# Shaping a nanobody against the chaperone NapD

The surface this nanobody covers on NapD, a chaperone from Burkholderiales, combines a helix, a neighbouring strand and nearby loops. It mixes nonpolar patches with polar and acidic side chains.

Target: MGLRRLDLSADHRGLARMTRKTQAVDEIHIAGVIVHTRQPHTVAACSAMDALEGMDVAQFSPEGRVVAVVEAPSAGAVMDLLDQVRGIEGVLNVALVYQHAEPADAMNEEMGP

Starting nanobody: QVQLQESGGGLVQAGGSLRLSCAASGNIDSINSIGWYRQAPGKERELVAGILGNGRTLYADSVKGRFTISRDNAKNTVYLQMNSLKPEDTAVYYCAVSKPIGDSLTTYESYWGQGTQVTVSS

The two are predicted to dock like this:
């Protein structure tokens, strides 16, 4: 990702991202996760996950496996969400199956077709 | 502290319909998730349909398009409308609800009904 984060190229609103270091690059981090739940808790766990900003429960299996998509502004925010999911009662395991980061403007192109 | 009473089960021919009801009473104001589960003899209890805290509904693939979960808040009742029933749907059906403990986002009290038998004959 454009290396020189501080060196300006993609960073026209950079003032807001500067302080952190380099990162105020507008990025969207998208992750796909499979969450294994204990059956009596599956709906409650799904409800808790779906209430987290940036997390969207997509489906569940009758055995309590839940597929969710995470969208967050940084890799750290993704990891924080996954840590919160691991703390939900009834969650046995969280498996990250896909992770991708892209610039915010590339997201518009990816949503094109 | 929440009591659930299922009803509406019975014997029905394949292709038929049933509507299950789950009446809730007690301290029900903070219930934020609702599910219907079923258990066939010799099998583990499995989730069939749920209503999440934001109102979204989710279904097991085997019942999508045939079953509809809904709630009537004025009657404190949750329903499972089951259409196009198949012998494979034969099971005891349980409703379950969960309430957050305090302001927790991650811990819950869960309450279960006693179950209602659904038998689908071929």

No binder here has been made or tested, so all structures and outcomes are predictions. Numbering runs sequentially along each chain, rather than by an antibody scheme. Every swap is in the binder, and each variant is compared with the working design, the best so far.

## Aspartate in place of Ser33 and Leu52, leucine in place of Ile51

Q: Ser33 rests on target Val43, Ile51 grazes it, and Leu52 lies against target Cys46, Ser47 and Asp50. How do these swaps fare?

A: The variant is a far poorer predicted binder, with no reliable pose. Charges beside a nonpolar valine and an acidic aspartate may be responsible, though neither is tested alone.

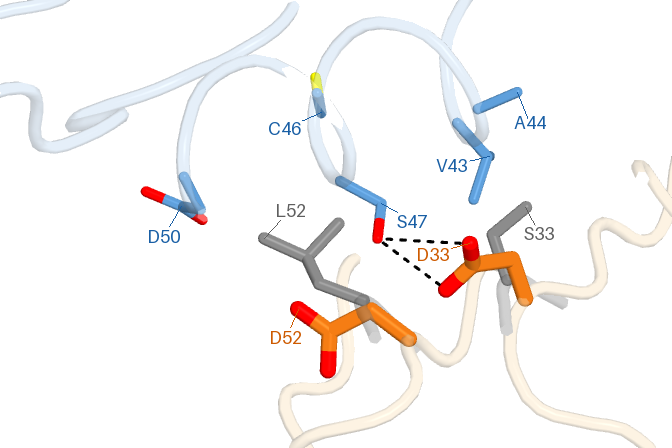
Aspartate in place of Leu52 and Ser33 near target Val43, Ser47 and Asp50, with old side chains gray, new ones orange and target residues blue. Each close-up shows one of several predicted models, with close polar atoms joined by dashes; the discussion ignores those that don't recur across predictions.

## Glycine in place of Ser33, threonine in place of Ile34, aspartate in place of Ser98

Q: Ser33 contacts target Val43, while Ile34 and Ser98 only brush target Val43 and Ala44, respectively. What follows?

A: Predicted affinity is higher, and this becomes the working design. Gly33 and Thr34 make little contact, but Asp98 hydrogen-bonds to target His41 and packs against it and Ala44. Carboxylates suit histidine partners, a plausible explanation, although the three swaps share the credit.

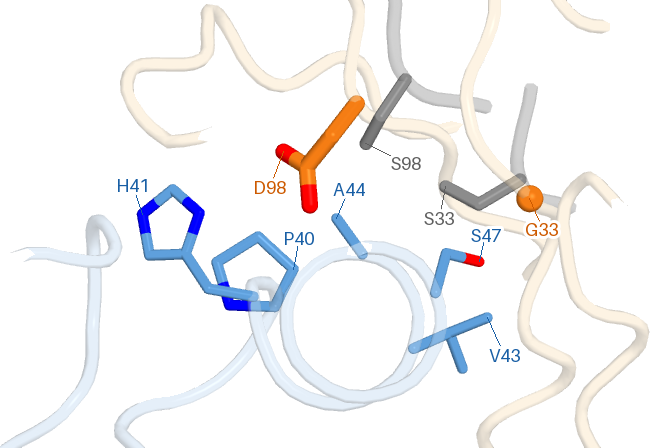
Aspartate in place of Ser98 and glycine in place of Ser33, with target His41, Val43 and Ala44.

## Isoleucine in place of Gly35 and Tyr108, leucine in place of Gly53

Q: Gly35 skims target Val43, Gly53's backbone bonds to target Ser47, and Tyr108 leans on target Ala44 and Glu89. Do branched side chains suit these sites?

A: The modelled interaction gets much weaker, and no dependable pose emerges. Crowding at 35 or losing the ring at 108 could explain it.

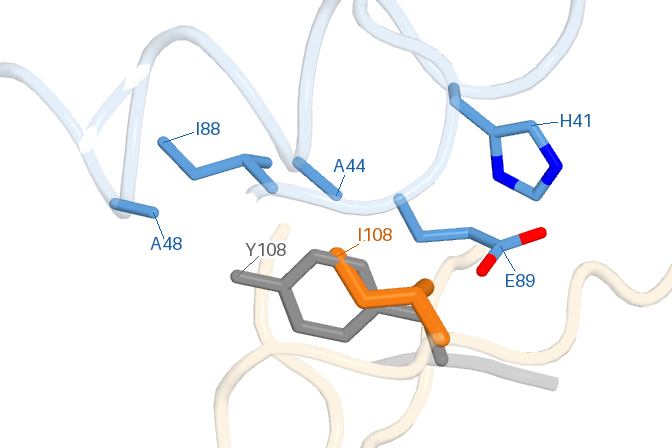
Isoleucine in place of Tyr108, laid onto the earlier design's pose, with target His41, Ala44 and Glu89.

## Isoleucine in place of Leu58

Q: Leu58 touches target Cys46 and Phe60. Can its isomer stand in?

A: This swap is predicted to be very harmful. Ile58 keeps Phe60 but loses Cys46, and packing by binder Arg56 and Asp98 also loosens. Branching nearer the backbone probably fits this nonpolar patch badly.

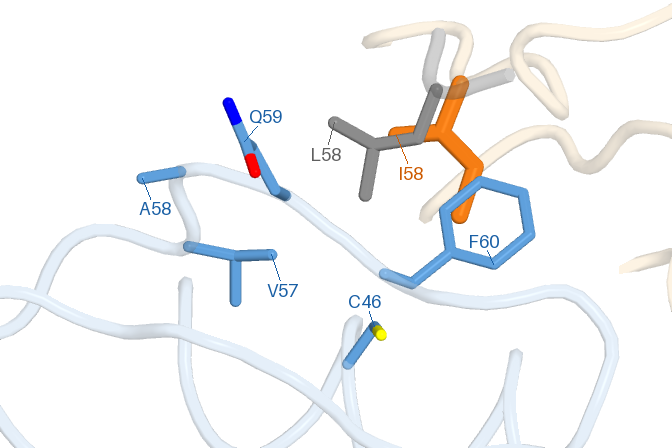
Isoleucine in place of Leu58, with target Cys46 and Phe60.

## Tyrosine in place of Ile51 and Leu52, methionine in place of Leu58

Q: Ile51 grazes target Val43, Leu52 covers target Cys46, Ser47 and Asp50, and Leu58 bridges target Cys46 and Phe60. What do longer side chains bring?

A: Predicted affinity is much lower. Tyr51 and Met58 preserve the old contacts, and Tyr52 adds target Val43 and a hydrogen bond to Asp50. However, binder Gly53 and Asn54 lose their hydrogen bonds, suggesting that the bulk displaces their loop.

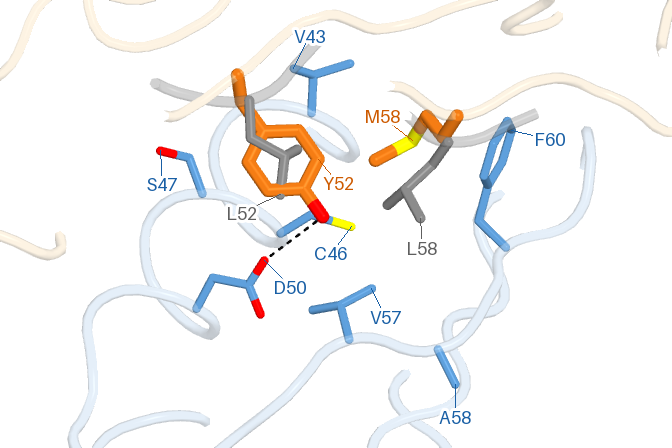
Tyrosine in place of Leu52 and methionine in place of Leu58, with target Cys46, Asp50 and Phe60.

## Tryptophan in place of Thr34, isoleucine in place of Leu58, histidine in place of Tyr59

Q: Thr34 brushes target Val43 and Tyr59 brushes target Phe60, while Leu58 sits on target Cys46 and Phe60. How does this combination compare?

A: It makes a far poorer predicted binder. Trp34 and His59 stay peripheral, and Ile58 again misses Cys46, which may be enough to explain the drop.

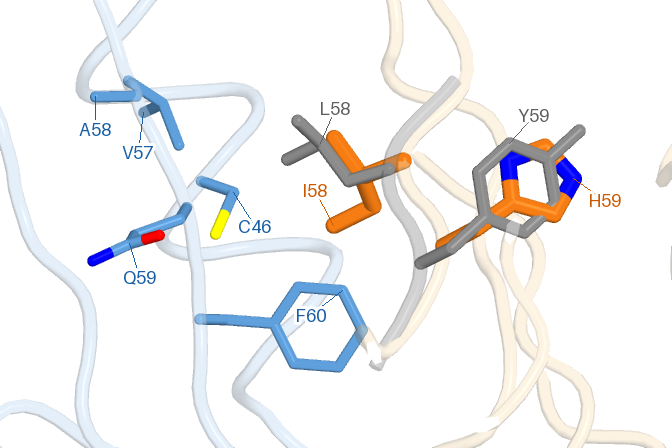
Isoleucine in place of Leu58 and histidine in place of Tyr59, with target Cys46 and Phe60.

## Serine in place of Gly35, phenylalanine in place of Leu58, lysine in place of Asp98

Q: Gly35 skims target Val43, Leu58 meets target Cys46 and Phe60, and Asp98 bonds to target His41. What happens?

A: Predicted affinity falls steeply, leaving no trustworthy pose. Added bulk at 35 or 58 and the reversed charge beside His41 are all suspects.

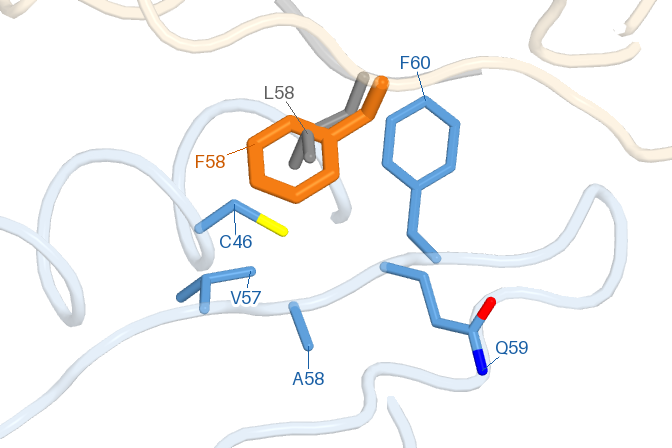
Phenylalanine in place of Leu58, with target Cys46 and Phe60.

## Serine in place of Asn32

Q: Asn32 hydrogen-bonds to target Ser47 through its backbone. Does the side chain matter?

A: The modelled interaction gets stronger, and the working design adopts the swap. Ser32 keeps that bond and settles against target Ala44, perhaps because a smaller residue fits closer to the helix. Binder Tyr108 gains a backbone bond to target Glu89, although Asn54 loses its bond to target Asp50.

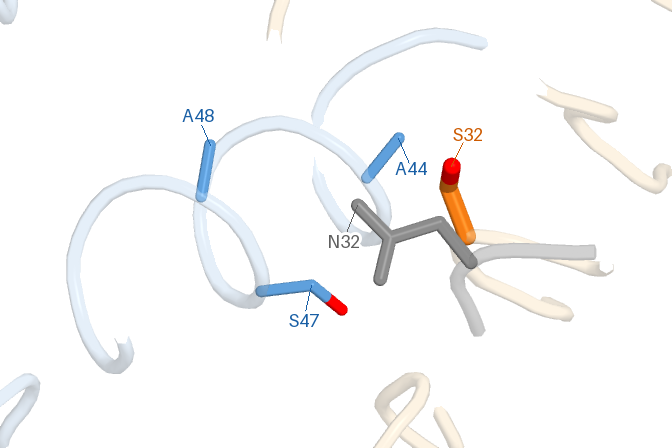
Serine in place of Asn32, with target Ala44 and Ser47.

## Lysine in place of Thr34, leucine in place of Gly53, phenylalanine in place of Tyr108

Q: Thr34 grazes target Val43, and Gly53's backbone bonds to target Ser47. Tyr108 contacts target His41, Ala44, Ile88 and Glu89, hydrogen-bonding to Ala44 and Glu89. What changes?

A: Together the swaps are predicted to be harmless, but bring no gain and are not kept. Lys34 stays peripheral, Leu53 retains the backbone bond, and Phe108 loses only the bond to Ala44. The ring apparently matters more than its hydroxyl, and position 53 seems to have room.

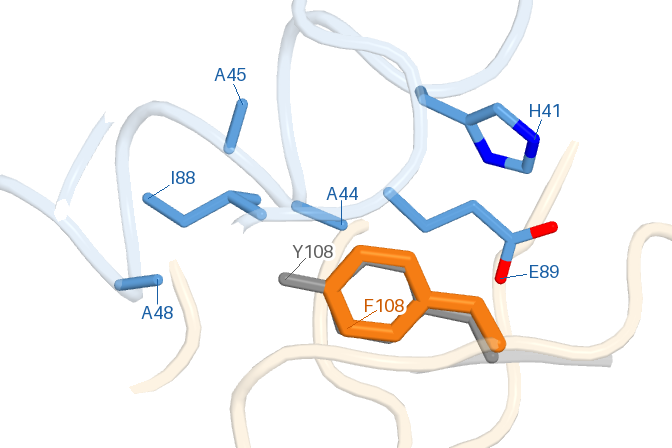
Phenylalanine in place of Tyr108, with target His41, Ala44, Ile88 and Glu89.

## Aspartate in place of Gly35, threonine in place of Gly50, isoleucine in place of Tyr59

Q: Gly35 lightly touches target Val43, Tyr59 target Phe60, and Gly50 both. Are these positions free to vary?

A: The variant is a much poorer predicted binder, without a credible pose. The glycines may leave space that the target needs. Every variant replacing Gly35 loses its pose, though always with other swaps present.

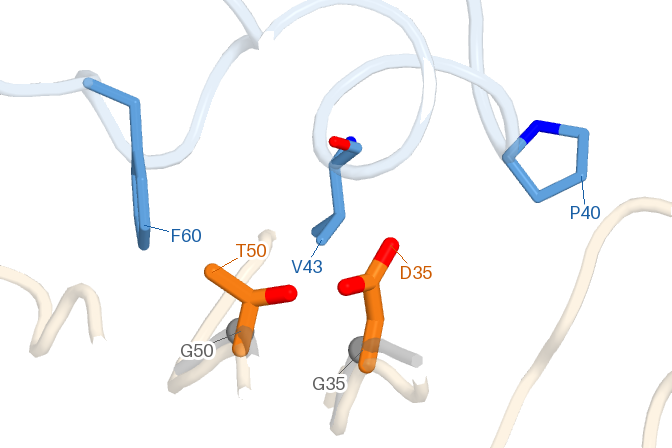
Threonine in place of Gly50 and aspartate in place of Gly35, laid onto the earlier design's pose, with target Val43 and Phe60.

## Aspartate in place of Asn54

Q: Asn54 now only brushes target Asp50. What does a charge do here?

A: Predicted affinity is lower. Asp54 puts one carboxylate close to another, so repulsion is the likely cause.

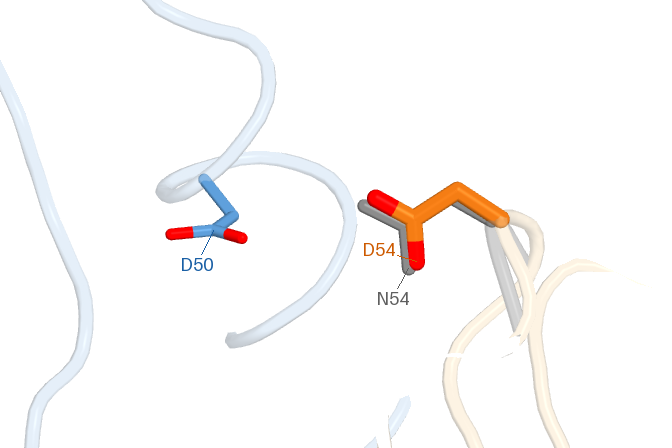
Aspartate in place of Asn54, with target Asp50.

## Asparagine in place of Arg56

Q: Arg56 forms salt bridges with target Asp50 and Asp56 and bonds to the backbone of target Val57. Will a neutral amide serve?

A: The modelled interaction gets weaker. Asn56 hydrogen-bonds to Asp50 alone, probably lacking the reach and charge to link helix and strand.

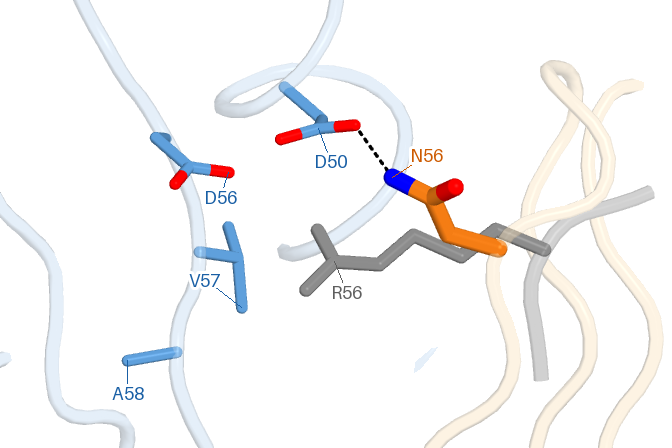
Asparagine in place of Arg56, with target Asp50, Asp56 and Val57.

## Lysine in place of Asn54, asparagine in place of Arg56, methionine in place of Thr106

Q: Asn54 grazes target Asp50, Arg56 pairs with target Asp50 and Asp56, and Thr106 touches target Ile88 while bonding backbone to backbone with Glu89. What results?

A: This set is predicted to be very harmful. Lys54 bonds to the backbone of Asp50, and Met106 adds target Gln84 and Gly87. But the salt bridges vanish and binder Leu58 loses target Cys46, losses that likely outweigh the additions.

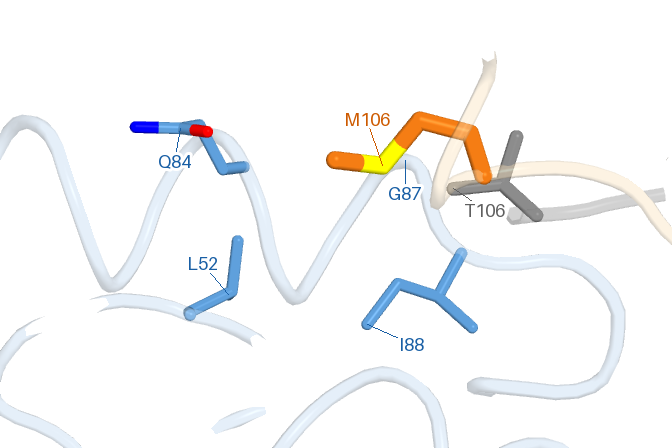
Methionine in place of Thr106, with target Gln84, Gly87 and Ile88.

## Lysine in place of Tyr59, glutamate in place of Asp98, glutamine in place of Thr106

Q: Tyr59 brushes target Phe60, Asp98 bonds to target His41, and Thr106 meets target Ile88 and Glu89. How does this trio do?

A: Predicted affinity is far lower. Lys59 and Glu98 keep the old contacts, while Gln106 adds target Gly87 and a bond to the backbone of target Gln84. The contacts do not explain the decline.

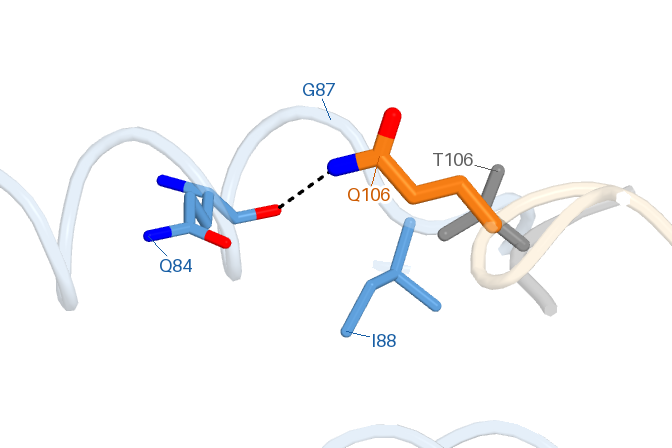
Glutamine in place of Thr106, with target Gln84, Gly87 and Ile88.

## Asparagine in place of Ile51 and Leu52, isoleucine in place of Arg56

Q: Ile51 skims target Val43, Leu52 covers target Cys46, Ser47 and Asp50, and Arg56 pairs with target Asp50 and Asp56. What does rearranging the polar groups do?

A: The modelled interaction gets much weaker. Asn52 bonds to Ser47 but leaves Cys46 and Asp50, Ile56 cannot form salt bridges, and binder Ser32 and Gly53 lose their bonds to Ser47. The loop's hold on the helix seems to suffer broadly.

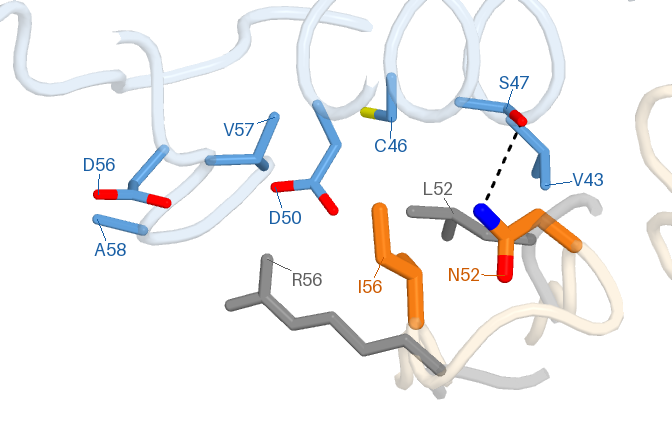
Isoleucine in place of Arg56 and asparagine in place of Leu52, with target Cys46, Ser47, Asp50 and Asp56.

## Threonine in place of Ile31, aspartate in place of Gly53, tyrosine in place of Thr106

Q: Ile31 has no steady contact, Gly53's backbone bonds to target Ser47, and Thr106 meets target Ile88 and Glu89. What is the effect?

A: The variant is a better predicted binder and becomes the working design. Thr31 stays uninvolved, Asp53 adds a side-chain bond to Ser47, and Tyr106 extends onto target Ala48 and Gly87. Binder Asn54 also bonds to target Asp50 again. Both the polar pairing and the ring's wider coverage may contribute.

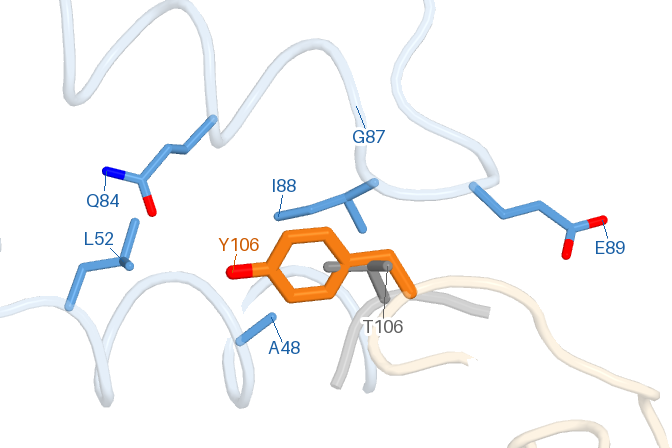
Tyrosine in place of Thr106, with target Ala48, Gly87 and Ile88.

## What this target wants from a binder

That last variant is the best overall, with a confidently modelled interface and far higher predicted affinity than the start. It carries Thr31, Ser32, Gly33, Thr34, Asp53, Asp98 and Tyr106.

Final nanobody: QVQLQESGGGLVQAGGSLRLSCAASGNIDSTSGTGWYRQAPGKERELVAGILDNGRTLYADSVKGRFTISRDNAKNTVYLQMNSLKPEDTAVYYCAVDKPIGDSLYTYESYWGQGTQVTVSS

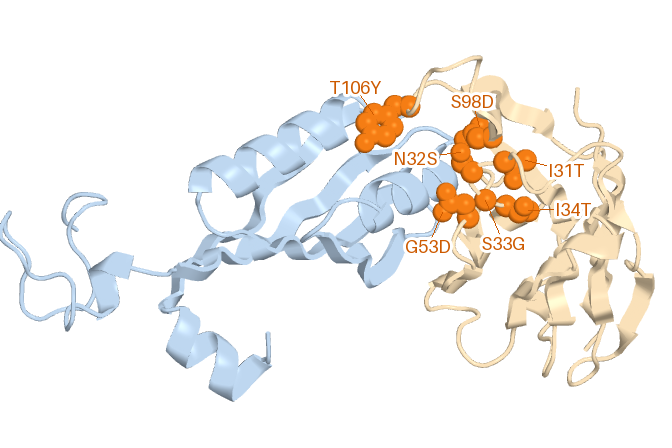
The whole final complex, with the target pale blue, the binder pale orange and side chains that differ from the start as orange spheres.

The predictions most directly favor leucine at binder position 58 against target Cys46 and Phe60, arginine at 56 between target Asp50 and Asp56, and a small serine at 32 beside target Ala44. Combined swaps also support leucine at 52 on the helix, aspartates at 53 and 98 facing target Ser47 and His41, and aromatic rings at 106 and 108 near target Ile88 and Glu89. Framework residues Tyr37, Arg45, Glu46, Leu47 and Trp112, never varied, complete the interface around target Gln39, Pro40, Val43, Phe60 and Pro62.

The predictions disfavor isoleucine at 58, a negative charge at 54, losing Arg56 and, less certainly, filling the space at Gly35 or Gly50. They reward new contacts only while the existing hold on the helix and strand survives.